The target is a DUF503 domain-containing protein from Chloroflexota.

Target sequence: MHIGVCRIMLHLPDSASLKDKRRVARSLSARIRNTFNVAVAEVADQELWQRLTLAVCCVSTDSAHANEMVSKVVVFIEESRQDLELLDYQTEIISGV

Starting antibody Fv, numbered sequentially along each chain: VH: QVQLQESGPGLVKPSETLSLTCTVSGFSVGKNDWHWVRQAPGKGLEWLGVIIGDIFDKYNTPFTSRLTISVDTSKNQFSLKLSSVTAADTAVYYCAREGGAAFSHWGQGTLVTVSS VL: EIVLTQSPDFQSVTPKEKVTITCRASQSVYVLFHWYQQKPDQSPKLLIKHISKLHSGIPSRFSGSGSGTDFTLTINSLEAEDAATYYCQQVFSKPFTFGQGTKLEIK

Computed backbone of the complex, before any changes:
């Protein structure tokens, strides 16, 4: 069994408050969960108005499928065209689970 | 439209520092993902690193001790410094802009030769 | 580090023929994978992003496909201007890496 994990670092240039950031974070997280069978959480930078760091994860019996799932989330964020900048993503497949 | 142009010395002596600048026009250097890539003569492409404004950078592992990428927003430029060069660092150096994880815009490239 | 291995290294081709170039990754990189074209003494040019999406301005004779570790660039009716070196790239994991290149020449 395999776990696909991706840590996604975003910049929100138009966010002017934590309220603005939370609105963007909730909307993006909901769209990710509705599109993919993944868990999503904010995992860092919670007090920063213009930084959003999400983690997504999935389980699969096939490591290539776990990889595909988390990679498609990255593409989804790139294509969502919200006022977001994708700074980095770090992908890991954890095997032997 | 976004245009990129590399500049710097074409010849650098061994053990010295290679210094290049990419001049960006058509967009702010502070708002995009800027990469350096090199190509040794007759060889393939090698990714060196990325800078995103002044808030994030990351370097290819073999270069982490020798490479610095920096941004000058007042001149709309980003730069590369590679210390302790050898003949193995002879290459054409490209700056590039990332759009959607793909390198959609490239400079013309500048050849840097490391020779005494 | 993820290694990309292209095949063939070199191919001499007749105009109007179909050309296939392959790229194999040392681990799965689907869908974070691109193709570039580099003509002699020029910069690389983005052809196809995310395996199969043609970049703006790229002729429809170019197509890409693949899954898992195996990827293919196809030119369905080769034109003389397509003589170039072609590179695959993965952006699944830093450091980003390129294949060693496939050089196409016109007979």
């Amino acid at each position: 069994m395999h776990i696909g994990v991706c840590r996604i670092m975003l910049h929100l240039p138009d966010s002017a408050s934590l309220k603005d950031k939370r609105r963007v974070a909730r909307s993006l997280s909901a769209r990710i969960r509705n599109t993919f069978n993944v868990a999503v959480a904010e995992v860092a930078d919670q007090e920063l108005w213009q930084r959003l760091t999400l983690a997504v994860c999935c389980v699969s019996t096939d490591s290539a499928h776990a990889n595909e799932m988390v990679s498609k989330v990255v593409v989804f964020i790139e294509e969502s065209r919200q006022d977001l900048e994708l700074l980095d993503y770090q992908t890991e497949i954890i095997s032997g689970v | 439209q976004v245009q990129l142009q590399e500049s710097g010395p074409g010849l650098v002596k061994p053990s010295e520092t290679l210094s290049l600048t990419c001049t960006v026009s058509g967009f702010s250097v502070g708002k995009n993902d800027w990469h350096w890539v090199r190509q040794a003569p007759g060889k393939g492409l090698e990714w060196l690193g990325v800078i995103i404004g002044d808030i994030f950078d990351k370097y290819n592992t073999p270069f982490t001790s020798r490479l610095t990428i920096s941004v000058d927003t007042s001149k709309n430029q980003f730069s590369l410094k590679l210390s302790s060069v050898t003949a193995a660092d002879t290459a054409v150096y490209y700056c590039a802009r990332e759009g959607g994880a793909a390198f959609s815009h490239w400079g013309q490239g500048t050849l840097v030769t490391v020779s005494s | 580090e993820i290694v990309l291995t292209q095949s063939p290294d070199f191919q001499s081709v007749t105009p109007k023929e179909k050309v296939t170039i392959t790229c194999r990754a040392s681990q799965s990189v689907y869908v974070l994978f691109h193709w570039y074209q580099q003509k002699p003494d020029q910069s690389p040019k983005l052809l196809i992003k995310h395996i199969s999406k043609l970049h703006s301005g790229i002729p429809s004779r170019f197509s890409g496909s693949g899954s898992g570790t195996d990827f293919t660039l196809t030119i369905n009716s080769l034109e003389a201007e397509d003589a170039a070196t072609y590179y695959c790239q993965q952006v699944f994991s830093k450091p980003f890496t390129f294949g060693q290149g496939t050089k196409l020449e016109i007979k």

Every structure and binding outcome here comes from computational prediction, not from measurement.

Q: Would light-chain V91T be expected to disrupt binding to the target?

A: Yes, predicted binding is severely disrupted, and the starting design remains the running best. Light-chain V91, in CDR-L3, hydrogen-bonds through its backbone to target Y89. With threonine there, the complex cannot be modelled reliably. The two side chains are similar in size, so the added hydroxyl may be the trouble, though a backbone contact alone does not explain the loss.

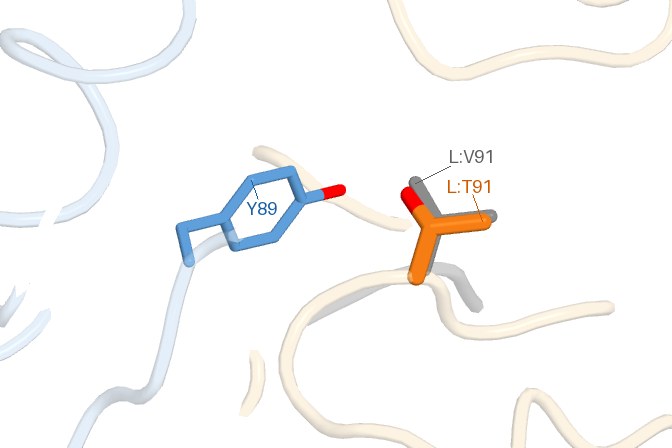
Light-chain V91T beside target Y89, with the old side chain in gray, the new one in orange and the target in blue. Dashes in these pictures mark polar contacts in a single prediction; the text follows the consensus of the predictions, so the two can differ.

Q: Does heavy-chain I55R confer improved recognition of the target in the model?

A: Yes, predicted recognition improves, and this variant becomes the running best. In CDR-H2, the isoleucine rests against target H11 and L87. Arginine stays against H11, hydrogen-bonds to it and adds a salt bridge to target E85. A long, positive side chain seems to suit these polar strand residues well enough to outweigh a lost salt bridge between heavy-chain K58 and target D88.

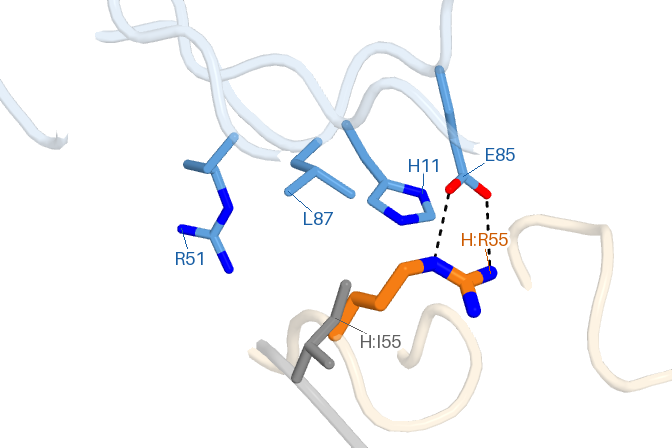
Heavy-chain I55R with target H11, R51, E85 and L87.

Q: Real talk, is heavy-chain I52K bad news for predicted binding?

A: Yes, predicted binding suffers, so isoleucine stays. This CDR-H2 residue lies against target L87. Lysine keeps that contact and hydrogen-bonds to the backbone of target L86 and L87, while heavy-chain R55 gains packing against target E85. The added contacts do not account for the decline; perhaps partly burying a charge costs more than they repay.

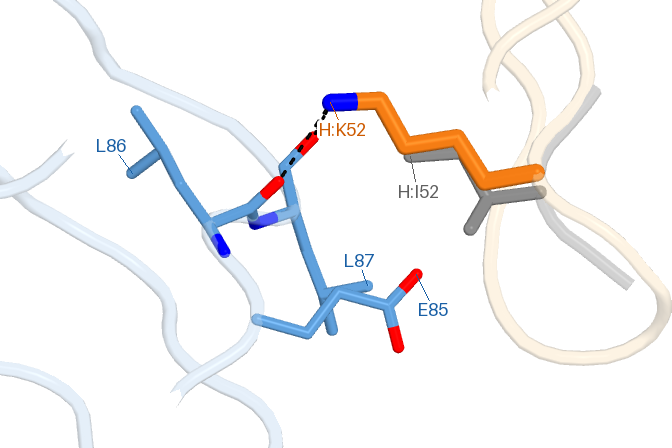
Heavy-chain I52K with target E85, L86 and L87.

Q: How would you characterise the computed binding outcome of light-chain V91Y?

A: Greatly impaired binding is predicted, and the change is dropped. Valine supports a backbone hydrogen bond to target Y89, whereas tyrosine leaves no dependable placement of the antibody. Its large ring may crowd CDR-L3 where the backbone has to approach the target.

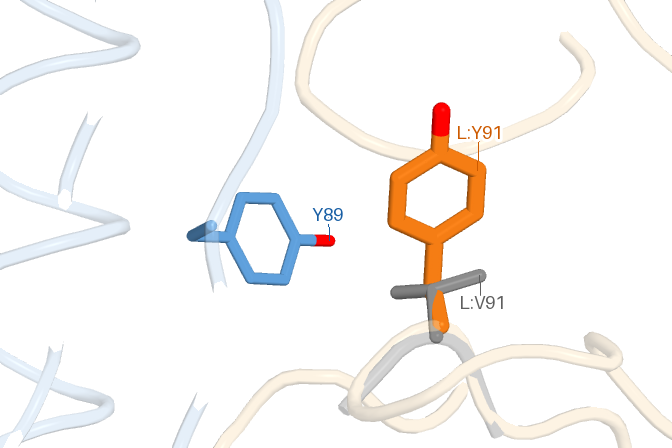
Light-chain V91Y, overlaid on the earlier design's pose, with target Y89.

Q: Would you kindly say whether the light-chain F92Y variant is predicted to improve on the running best?

A: No, it is a large step backward in the prediction, and phenylalanine stays. This CDR-L3 ring sits against target N67 and S71 on a helix and T91 on a strand. Tyrosine adds only a hydroxyl, yet no convincing complex emerges, which suggests that the ring's tip has little room or no partner for a polar group.

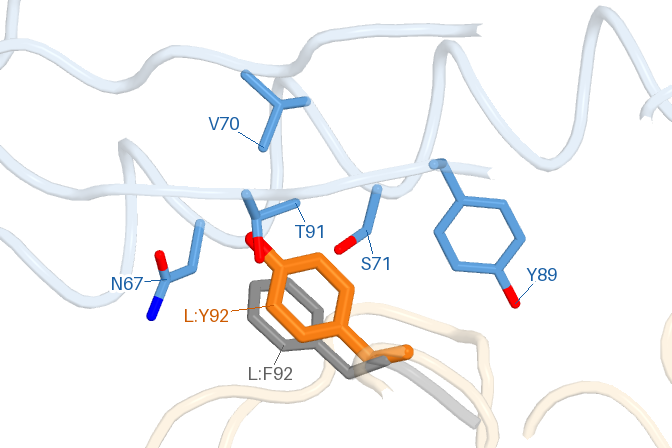
Light-chain F92Y, overlaid on the earlier design's pose, with target N67, V70, S71, Y89 and T91.

Q: Would light-chain F92I be expected to disrupt binding to the target?

A: Yes, modelled binding weakens, and the running best stands. Isoleucine still touches target T91 but gives up the phenylalanine's contacts with target N67 and S71. A smaller hydrophobic side chain apparently preserves the docking without spanning the gap from strand to helix.

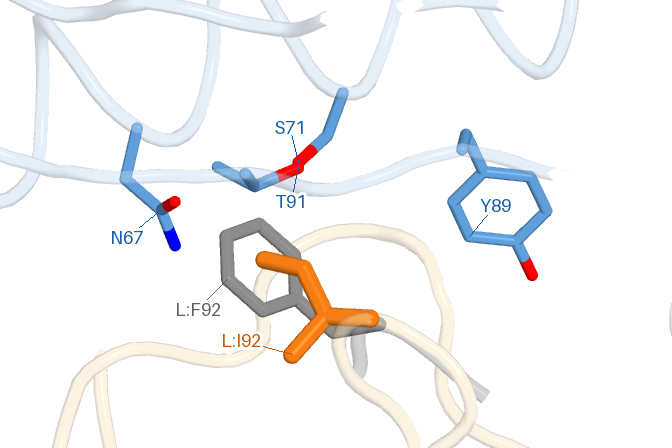
Light-chain F92I with target N67, S71, Y89 and T91.

Q: Does light-chain H50Y confer improved recognition in the model?

A: No, predicted recognition worsens sharply, so histidine is retained. In the running best, this CDR-L2 residue leans on target V75 in the helix. With tyrosine, the binding arrangement becomes uncertain. The longer ring may not fit so close to the helix.

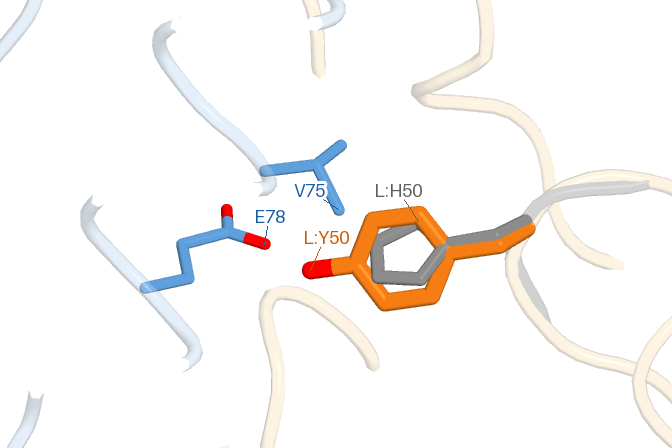
Light-chain H50Y, overlaid on the earlier design's pose, with target V75 and E78.

Q: Frankly, is heavy-chain R55G bad news for predicted binding?

A: Yes, predicted binding suffers badly, and arginine stays. Glycine has no side chain to supply the packing and hydrogen bond with target H11 or the salt bridge with target E85, and the variant has no trustworthy docking. It may also loosen CDR-H2. Since isoleucine does support a modelled complex, both bulk and charge probably matter here.

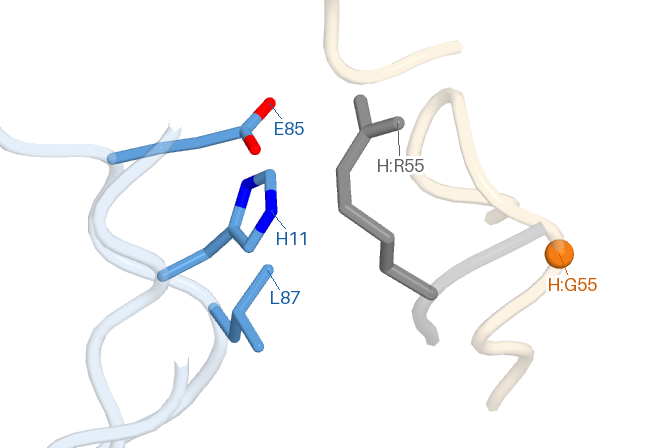
Heavy-chain R55G, overlaid on the earlier design's pose, with target H11, E85 and L87.

Q: How would you characterise the computed binding outcome of light-chain F92D?

A: Severely impaired binding is predicted, and the variant is set aside. Aspartate replaces the ring touching target N67, S71 and T91 with a short, charged group, and no reliable complex results. Together with the tyrosine and isoleucine variants, this points to a site that prefers a large, wholly nonpolar side chain.

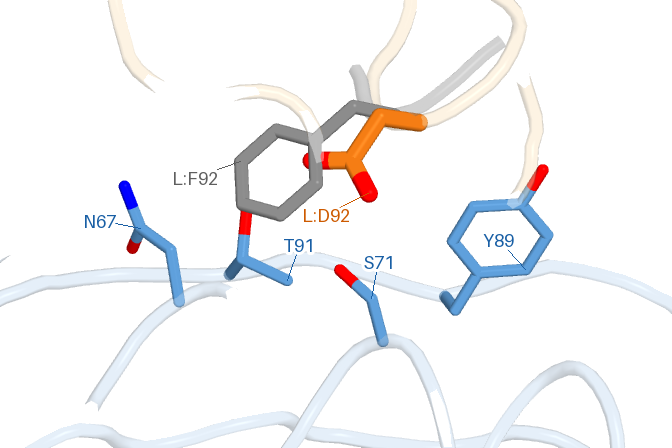
Light-chain F92D, overlaid on the earlier design's pose, with target N67, S71, Y89 and T91.

Q: Is the heavy-chain I52L variant predicted to be an improvement on the running best?

A: No, it is predicted to be a major step backward, so isoleucine remains. Isoleucine nestles against target L87, but with leucine the antibody cannot be placed with confidence. The two differ only in branching, so the shape of this residue probably matters, either for meeting the target or for supporting its own loop.

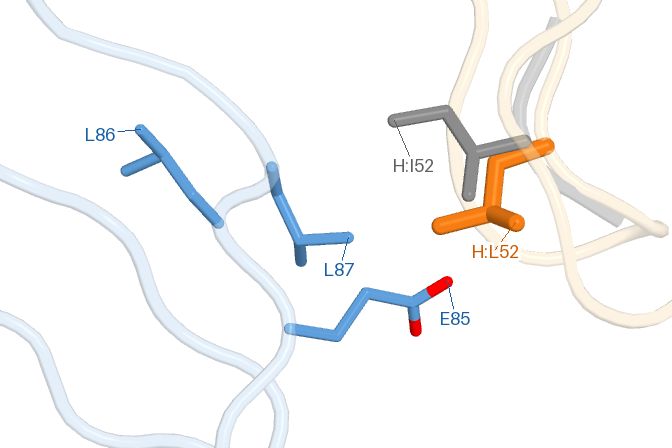
Heavy-chain I52L, overlaid on the earlier design's pose, with target E85, L86 and L87.

Q: Would heavy-chain A101L be expected to disrupt binding to the target?

A: No, it enhances predicted binding and joins heavy-chain I55R in the running best. The CDR-H3 alanine only grazes target E78 and Y89. Leucine presses against both and reaches target V74 and V75, apparently filling a largely hydrophobic space between helix and strand. The backbone of heavy-chain G100 also gains a hydrogen bond to target E78, while light-chain H50 loses its contact with target V75.

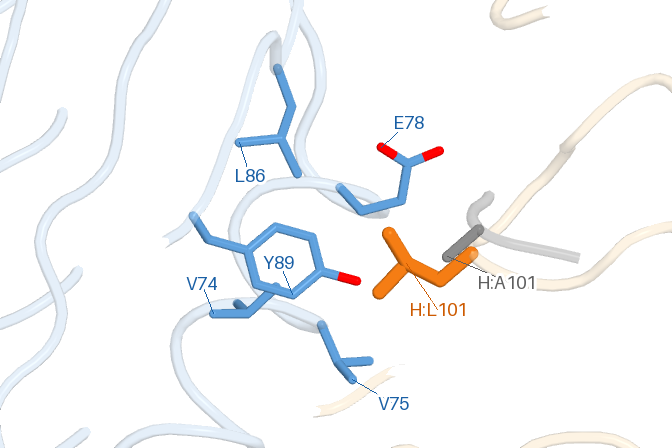
Heavy-chain A101L with target V74, V75, E78, L86 and Y89.

Q: Does heavy-chain G100L confer improved recognition in the model?

A: No, predicted recognition worsens greatly, and glycine is kept. Its backbone hydrogen bond to target E78 gives way to a glancing contact from leucine, and light-chain Y30 loses a backbone hydrogen bond to target S71. Glycine may let CDR-H3 adopt a shape that a bulky residue cannot, with effects that spread across the interface.

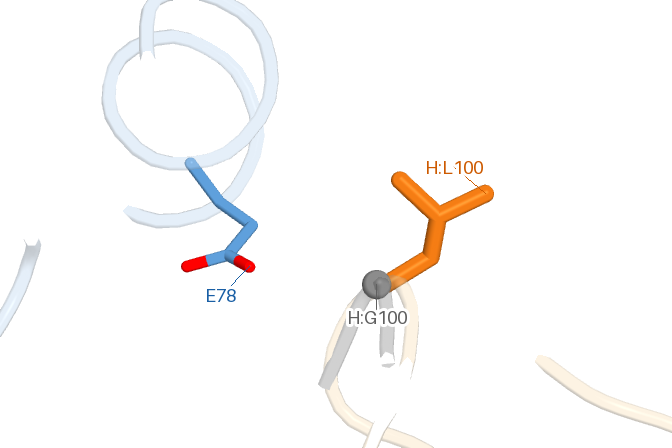
Heavy-chain G100L with target E78.

Q: Plainly put, is heavy-chain D33K bad news for predicted binding?

A: No, good news: predicted binding rises greatly, and the change is carried forward. The CDR-H1 aspartate sits near target E85, another negative charge. Lysine instead forms a salt bridge with target E78 and a hydrogen bond to the backbone of target L86. Trading repulsion for attraction likely explains the gain, despite the loss of a backbone hydrogen bond from light-chain F92 to target T91.

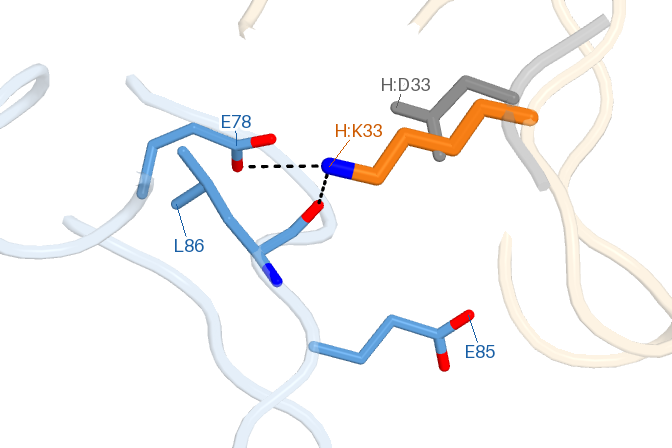
Heavy-chain D33K with target E78, E85 and L86.

Q: How would you characterise the computed binding outcome of light-chain Y30G?

A: Improved binding is predicted, making this the running best. The CDR-L1 tyrosine lies against target E68, whereas glycine only brushes target N67, E68 and S71. Its neighbours gain, however: light-chain V31 makes a backbone hydrogen bond to target S71, and light-chain L32 meets target Y89. Removing the ring may let the loop settle more snugly.

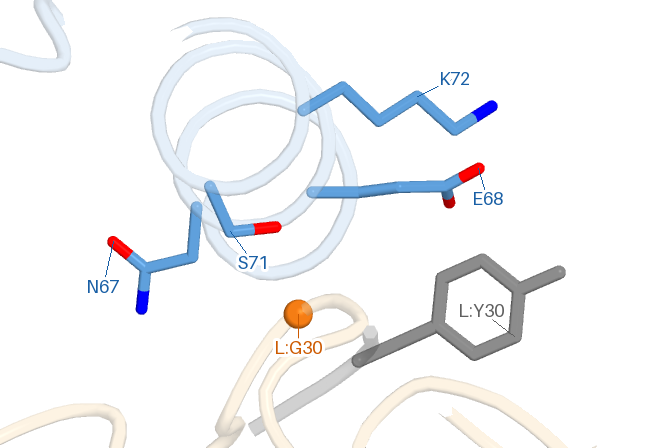
Light-chain Y30G with target N67, E68, S71 and K72.

Q: Would you kindly say whether the heavy-chain K33R variant is predicted to improve on the running best?

A: No, the two are roughly equal in the prediction, so lysine stays. Arginine makes the same salt bridge to target E78 and hydrogen bond to the backbone of target L86, although heavy-chain L101 loses its packing against target Y89. Positive charge seems to matter more here than which residue carries it.

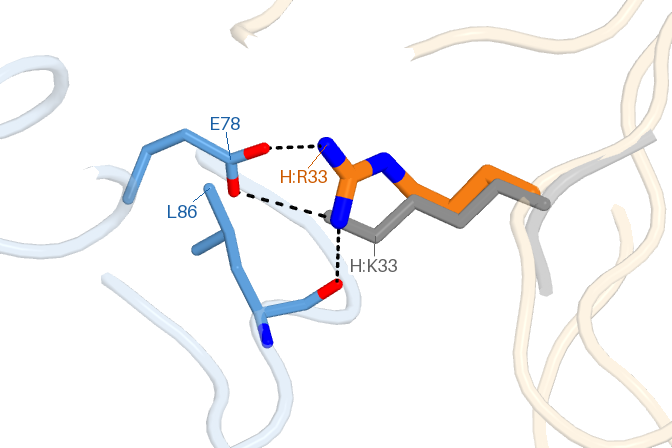
Heavy-chain K33R with target E78 and L86.

Q: Which design is best overall?

A: It combines heavy-chain D33K, I55R and A101L with light-chain Y30G. Its predicted binding is far better than that of the start, and its interface is modelled with confidence.

Its sequence: VH: QVQLQESGPGLVKPSETLSLTCTVSGFSVGKNKWHWVRQAPGKGLEWLGVIIGDRFDKYNTPFTSRLTISVDTSKNQFSLKLSSVTAADTAVYYCAREGGLAFSHWGQGTLVTVSS VL: EIVLTQSPDFQSVTPKEKVTITCRASQSVGVLFHWYQQKPDQSPKLLIKHISKLHSGIPSRFSGSGSGTDFTLTINSLEAEDAATYYCQQVFSKPFTFGQGTKLEIK

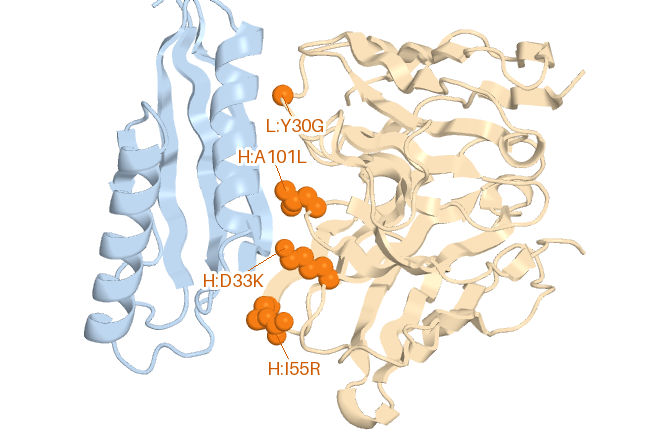
The whole final complex, with the target in pale blue, the binder in pale orange and the side chains that differ from the start as orange spheres.

Q: What does this target want from a binder?

A: The predictions favor positive charges facing its acidic residues: lysine or arginine at heavy-chain 33 for target E78, and arginine at heavy-chain 55 for target E85 and nearby H11. Light-chain K53 and K94 pair with target E79 and D88 respectively, though no variant tests them.

They also favor closely fitted nonpolar side chains: leucine at heavy-chain 101 against target V74, V75 and Y89, isoleucine at heavy-chain 52 against target L87, and phenylalanine at light-chain 92 between helix and strand. Where loop backbones bond to the target at or beside a position, the preferred residues are glycine at heavy-chain 100 and light-chain 30, and valine at light-chain 91.

In the heavy chain, the predictions argue against aspartate at 33, lysine or leucine at 52, glycine at 55 and leucine at 100. In the light chain, they disfavor tyrosine at 30, 50, 91 or 92, threonine at 91, and isoleucine or aspartate at 92. At these sensitive positions, even an added hydroxyl or a shifted branch can cost a great deal of predicted binding.